# Fitting a minibinder to a phage tail assembly chaperone

A tyrosine on a helix is the landmark of this site, with a histidine one turn along and a β-strand nearby. The target is a phage tail assembly chaperone protein from an uncultured Caudovirales phage, possibly just one domain of it, and the binder was a 76-residue miniprotein. All structures and changes in binding described here were computed, and none was observed in an experiment.

Target sequence: MTLTYTWAVTSLKKTTDVALDIDNVVVQTTWTCTGTDEDGDSGTFNGATPFPLSSVDPATFIPYEDLTEADVLGWIQAVVVGGYKDHVDAQINKQIALQKDPVVEVPEGDFPWEEPTPTPPAS

Starting binder: SLELDEEQVVDALNKARAAGTLKVDDKDADISNWDFKKIIQGQSVEYDELEKEYTLFAQVKVDGKVYNAWVPGVSN

Computed backbone of the complex, before any changes:
């Protein structure tokens, strides 16, 4: 089953880097990664990824006014690798699997070893 | 759905470590001095349909090594 992935940035937080005298440095993000299968079933991972001021690389810095969603997703996707990406995929696939085969709670009284409940005396 | 802000995430991780309920994917890791506020690379609040509870997932980086951590049964 091949999944189609859709990523989105859902929030940003920004601050001033006083040491470098740079305004509007993005330091926190929230995002989603949604996987959809060919049957139209989907799972969504909701993540948060910080970018502390110490992580700013002046050689690749993008001013806030020029920043695109694709730029921020690029930063996020560079962090969401290896075991993190495996966890994201596991959560998406788990959500899809539950849609295909839901876990159904068995009500008390319906356990297979229980005899049919007799009709209670009239109250 | 459950949402936790950054302070609530750090608090949940600290409480789980103190209670001995924090799960980490390296059983030999010495987590006693982890400063979660500084080391978190990512987190998610995830619902467990089987346990009917929310689990906090966090990925942390300590001295260049990356760990996955879980706090079962979180709330706000």

In the starting model, the binder's first strand lay along the target strand running from F45 to P50, while its second strand faced the target helix carrying Y84 and H87. Each step mutated the best design so far and was compared with it.

## Step 1: E46H and E49L

With E46H and E49L, the binder was expected to be much weaker. Its E46, on the first strand, had hydrogen-bonded to target H87 and rested against Q91, while its loop residue E49 had leaned on target L98. The model could not place the variant reliably. Losing a carboxylate suited to pairing with histidine may have mattered, but the mutations were not separated, and neither was kept.

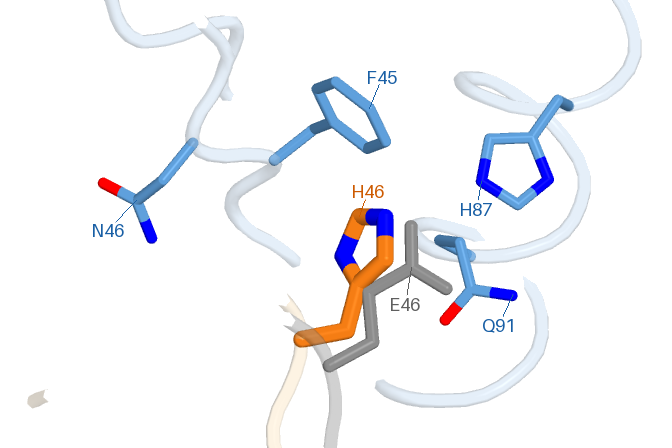
Binder mutation E46H near target F45, N46, H87 and Q91, with the old side chain in gray, the new one in orange and target residues in blue. Each close-up shows one of several predicted models, with close polar atoms joined by dashes; some don't hold up in repeat predictions, and the text doesn't count them.

## Step 2: Q41F and E49N

Q41F together with E49N ranked far lower and was dropped. Binder Q41, on the first strand, had only grazed target A48, T49, P50 and V79. A phenyl ring might seem suited to those mostly nonpolar neighbors, yet no dependable complex emerged. Either its rigid bulk or the shortening of binder residue 49, which had reached target L98, could have been responsible.

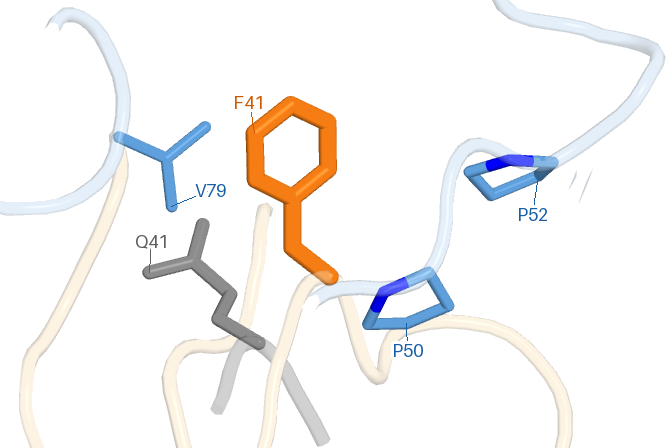
Binder mutation Q41F beside target P50, P52 and V79.

## Step 3: G42A

G42A alone made the design far less likely to bind, by the model. Binder G42 sat in the first strand, lightly brushing target A48, P50 and Y84, and adding just a methyl group left the binding mode uncertain. The likely inference is that there was no room for a side chain, or that the backbone needed a shape that glycine adopts most easily. The glycine stayed.

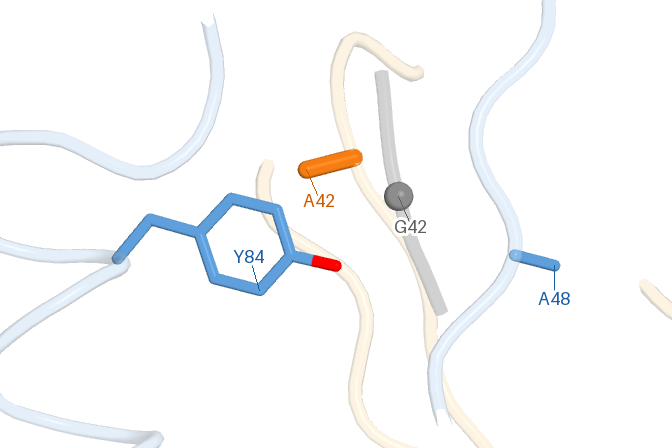
Binder mutation G42A with target A48 and Y84.

## Step 4: G42W and E49Y

The pair G42W and E49Y was predicted to bind much worse and was discarded. Tryptophan put the largest side chain where the binder's glycine had skimmed target A48, P50 and Y84, and the model found no convincing arrangement. That fit the alanine result, although the tyrosine replacing the binder's contact with target L98 may have contributed.

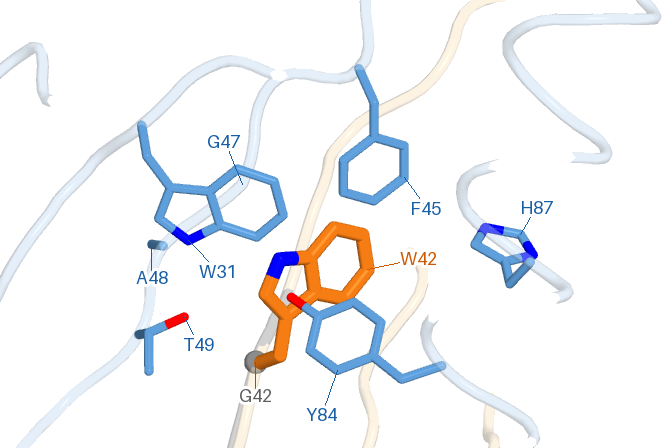
Binder mutation G42W, laid onto the earlier design's pose, among target W31, F45, A48, Y84 and H87.

## Step 5: I40Q

I40Q was expected to hurt badly, so it was not kept. Binder I40, in the loop before the first strand, had made only glancing contact with target P50, and the glutamine variant could not be positioned with confidence. So faint a contact does not explain the result. Perhaps the hydrophobic isoleucine supported the binder's own fold.

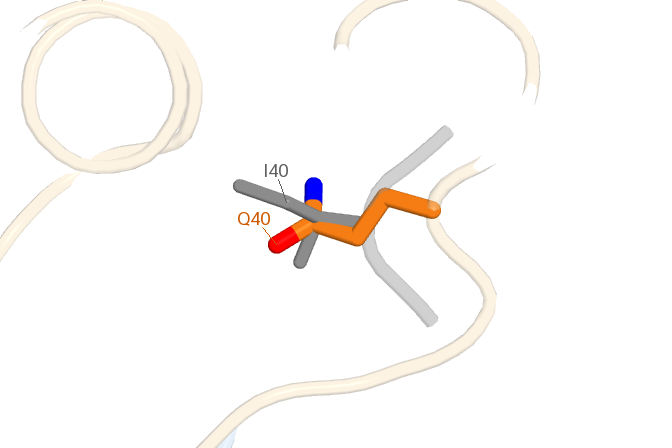
Binder mutation I40Q, with no target residue close enough to be drawn.

## Step 6: Q43Y and F57R

Combining Q43Y with F57R gave a design predicted to bind far better, which became the best design so far. Binder Q43 had lain against target A48 and formed a backbone-to-backbone hydrogen bond with it, as paired β-strands do. Tyrosine kept both interactions and added a hydrogen bond to target Q28. On the binder's second strand, F57 had touched target Y84 and H87, whereas arginine retained only H87.

Elsewhere, binder E6 traded its hydrogen bond to target Q28 for contact with P50, and binder Q41 and V66 settled against target Y84 and G83, respectively. Binder S44 lost its hydrogen bond to the backbone of target N46, and binder E49 left target L98. The tyrosine's reach was a plausible source of the gain, but neither mutation was tested alone.

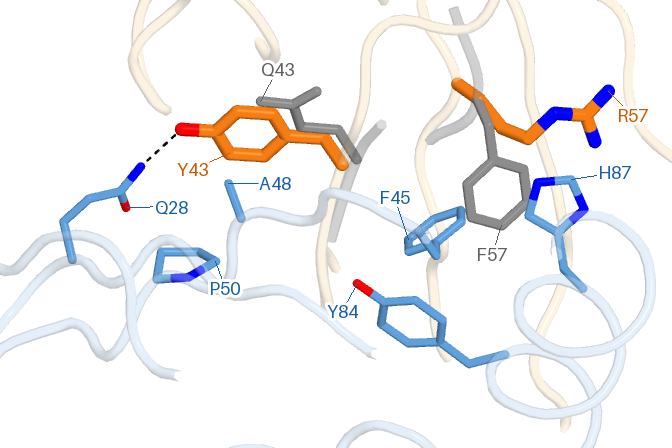
Binder mutations Q43Y and F57R with target Q28, A48, P50, Y84 and H87.

## Step 7: Y47V and Q59E

A far weaker binder was expected from Y47V with Q59E, and both were set aside. Binder Y47, on the first strand, had no lasting target contact, while Q59, on the second, had rested on target Y84. The variant's placement was unreliable. A negative charge may have been unwelcome beside that aromatic ring, or the smaller valine may have loosened the binder's fold.

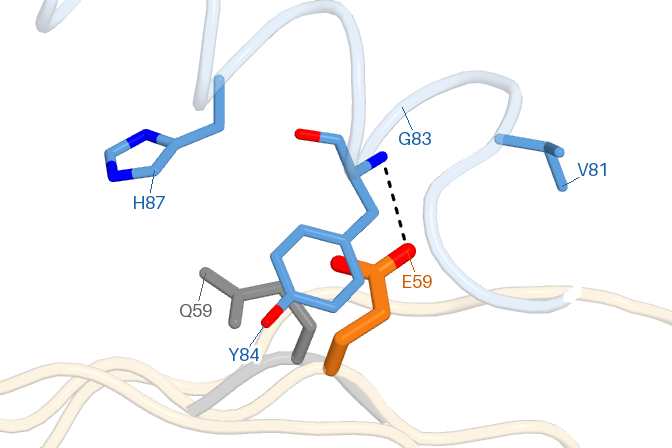
Binder mutation Q59E near target V81, G83, Y84 and H87.

## Step 8: Y43E

On its own, Y43E ranked far lower, and the tyrosine was retained. Its ring had covered target A48 while its hydroxyl bonded to target Q28, but with glutamate the model reached no trustworthy pose. Glutamate can accept hydrogen bonds too, so the trouble was probably the loss of nonpolar surface and the cost of bringing a charge close to target A48 and P50.

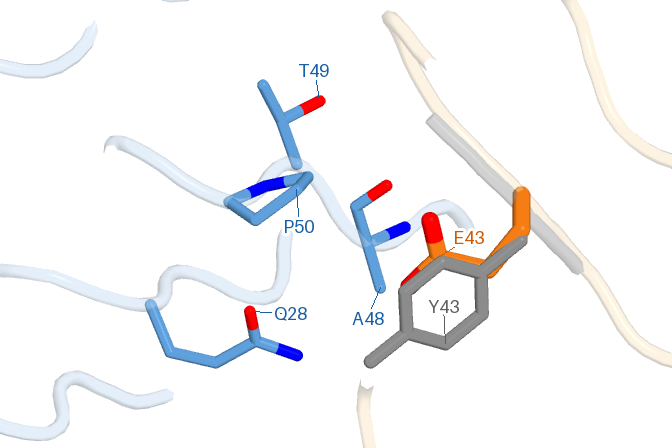
Binder mutation Y43E, laid onto the earlier design's pose, beside target Q28, A48, T49 and P50.

## Step 9: Y43W

Y43W was expected to help, and it was carried forward. Tryptophan gave up the side-chain hydrogen bond to target Q28 but spread across Q28, A48 and P50, keeping the backbone pairing with A48. Binder E6 gained a hydrogen bond to target Q28 involving the backbone, while binder E46 lost its hold on target H87 and Q91. This single change suggested that broad aromatic coverage was worth more here than the tyrosine's hydroxyl.

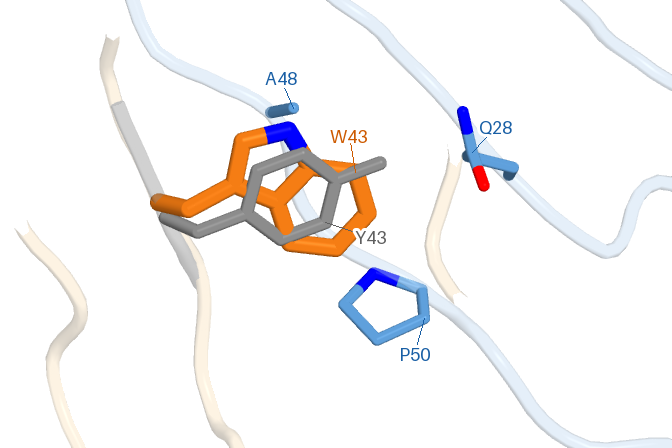
Binder mutation Y43W against target Q28, A48 and P50.

## Step 10: E6F and R57F

By the model, E6F plus R57F was much less likely to bind, and the pair was rejected. In the binder's first helix, F6 still touched target P50 but lacked the hydrogen bond to Q28. Binder F57 again met target Y84 and H87, and binder S44 and E46 recovered their hydrogen bonds. However, binder Q41 withdrew from target V79 and Y84, and binder V66 from target G83. Those losses may have outweighed the gains, though neither mutation could be singled out.

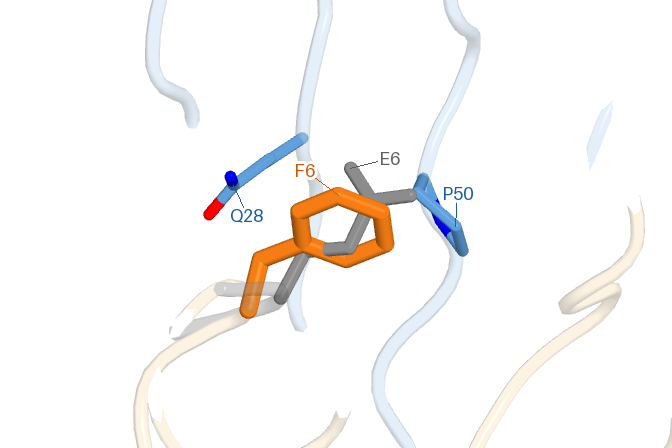
Binder mutation E6F beside target Q28 and P50.

## Step 11: Q59F and V66Y

The variant carrying Q59F and V66Y was predicted to bind worse and went no further. Binder F59 extended the contact with target Y84 to H87. On the binder's third strand, V66 had nestled against target G83 and Y84, but tyrosine met V81 instead. Binder E46 and R57 gained hydrogen bonds to target H87, while binder Q41 lost target V79 and binder N68 lost target H87. The added rings may have been too bulky to sit together against this helix.

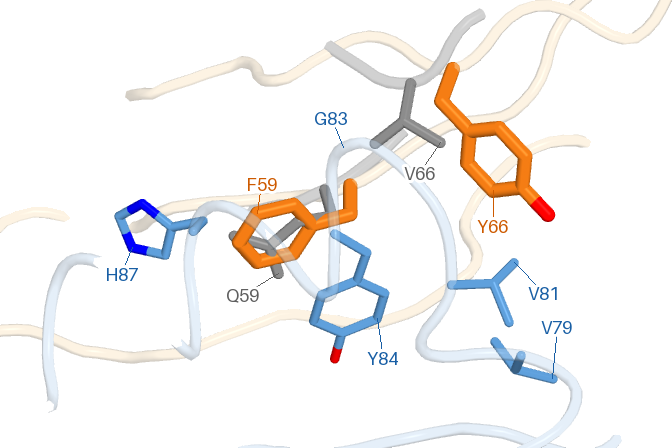
Binder mutations V66Y and Q59F along target V79, V81, G83, Y84 and H87.

## Step 12: D5S and S44D

D5S with S44D was expected to hurt considerably, and neither was adopted. Binder D5, in a loop, had been at the fringe of target K13 and Q28, while S44, in the pairing strand, had sat against target F45. No well-defined complex was predicted. Aspartate may have fit poorly beside the phenyl ring, or removing a negative charge near target K13 may have been costly.

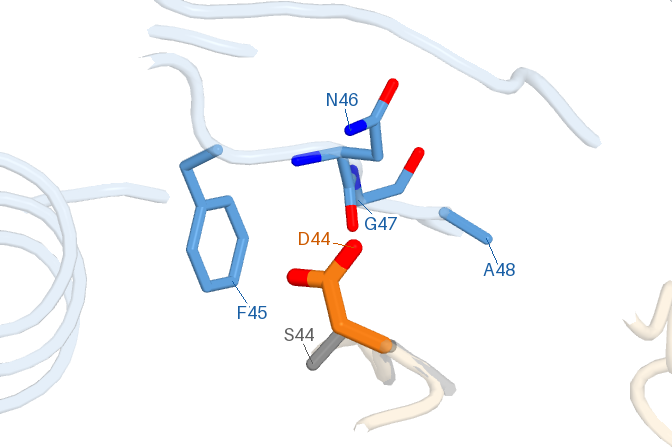
Binder mutation S44D, laid onto the earlier design's pose, beside target F45, N46, G47 and A48.

## Step 13: E46F and R57K

E46F and R57K together ranked far lower and were left behind. Binder E46 had been only marginally in touch with target H87 and Q91, and phenylalanine made no steady contact at all. Binder R57 had lain against target H87, whereas lysine merely brushed Q91. Lysine keeps the charge but lacks arginine's flat guanidinium group, which may explain why it did not sit against the histidine, though the cost could not be divided between the mutations.

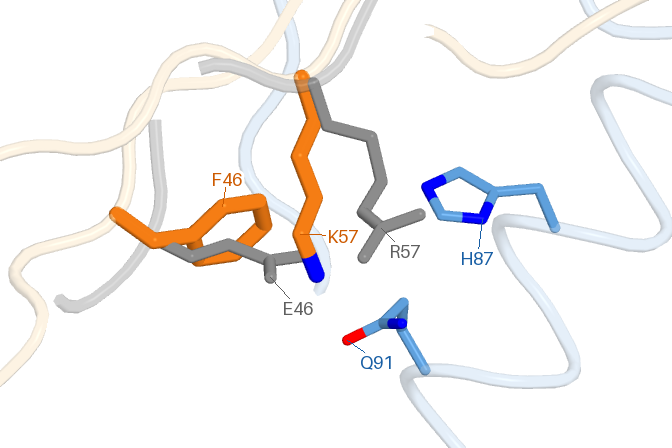
Binder mutations R57K and E46F near target H87 and Q91.

## Step 14: W43Y and E46Q

The design with W43Y and E46Q was expected to be a much weaker binder, so it was not kept. It gave up the tryptophan spanning target Q28, A48 and P50, along with the binder's negative charge near target H87, and its pose became uncertain. Tyrosine had supported a well-defined complex in step 6, which cast some suspicion on E46Q or on the combination.

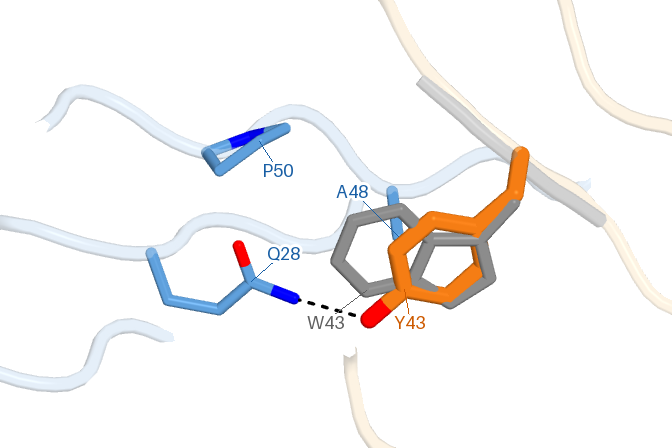
Binder mutation W43Y with target Q28, A48 and P50.

## Step 15: R57F and Q59R

R57F paired with Q59R was predicted to bind better and became the best design so far. Binder F57 contacted target Y84 as well as H87, and R59 reached target G83 while keeping the glutamine's contact with Y84. Binder S44 regained its hydrogen bond to the backbone of target N46, and binder E46 again bonded to target H87 and touched Q91. In exchange, binder E6 left target Q28 and P50, and binder Q41 left target Y84.

Arginine's long, flat-ended side chain plausibly suited the open surface over target G83. Since R57F had also been part of the lower-ranked pair in step 10, its partner mutation appeared to matter.

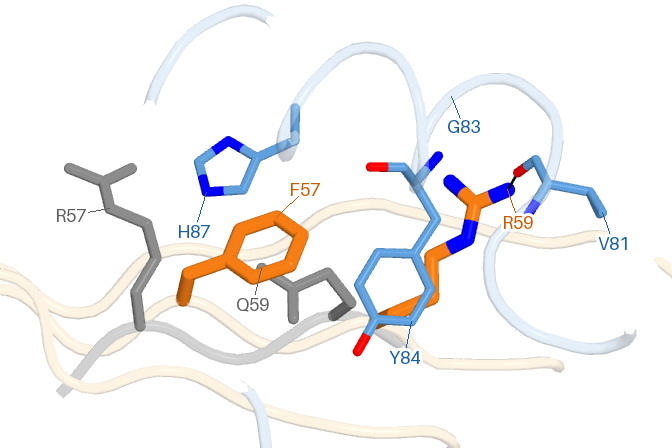
Binder mutations Q59R and R57F against target V81, G83, Y84 and H87.

## Step 16: W43Y and A58V

With W43Y and A58V, predicted binding was about the same, and the best design so far stayed in place. Binder Y43 kept its interactions with target A48 and hydrogen-bonded to Q28, but lost the contact with P50. Binder I40 picked up target P50, possibly compensating, and binder E49 returned to target L98. Neither alanine nor valine at binder position 58, on the second strand, steadily touched the target.

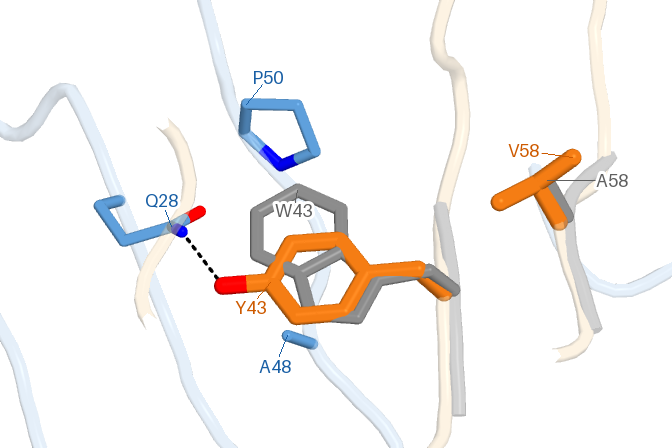
Binder mutations W43Y and A58V, shown with target Q28, A48 and P50.

## The final design

The best design overall came from step 15. It ranked far higher than the start and had a confidently predicted interface. Because position 57 had returned to phenylalanine, its only net mutations were Q43W and Q59R.

Final binder: SLELDEEQVVDALNKARAAGTLKVDDKDADISNWDFKKIIQGWSVEYDELEKEYTLFARVKVDGKVYNAWVPGVSN

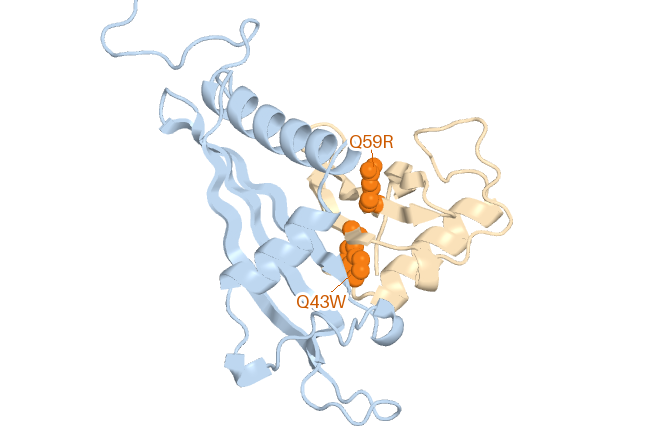
The whole final complex, with the target in pale blue, the binder in pale orange and the side chains that differ from the start as orange spheres.

## What this target wants from a binder

The predictions favored a binder strand paired with the target's backbone at A48, with a large aromatic at binder position 43 covering target Q28, A48 and P50. Tryptophan beat tyrosine in the direct comparison, though tyrosine held level in a later design alongside A58V. Nearby, the favored design kept binder Q41 against target V79 and a small polar S44 touching target F45 and bonding to the backbone of N46.

Along the target helix, the predictions favored binder F57 against Y84 and H87, combined with R59 over G83 and Y84. Binder E46 supplied a hydrogen bond to target H87, and binder N68 one to the backbone of target G83.

The clearest things to avoid were replacing binder G42, putting glutamate at binder position 43 and swapping binder I40 for glutamine. Replacing binder E46, adding acids at binder positions 44 or 59, and placing aromatics at binder positions 6, 41, 59 or 66 also went with worse predicted binding, but only in paired mutations, so those warnings are less certain.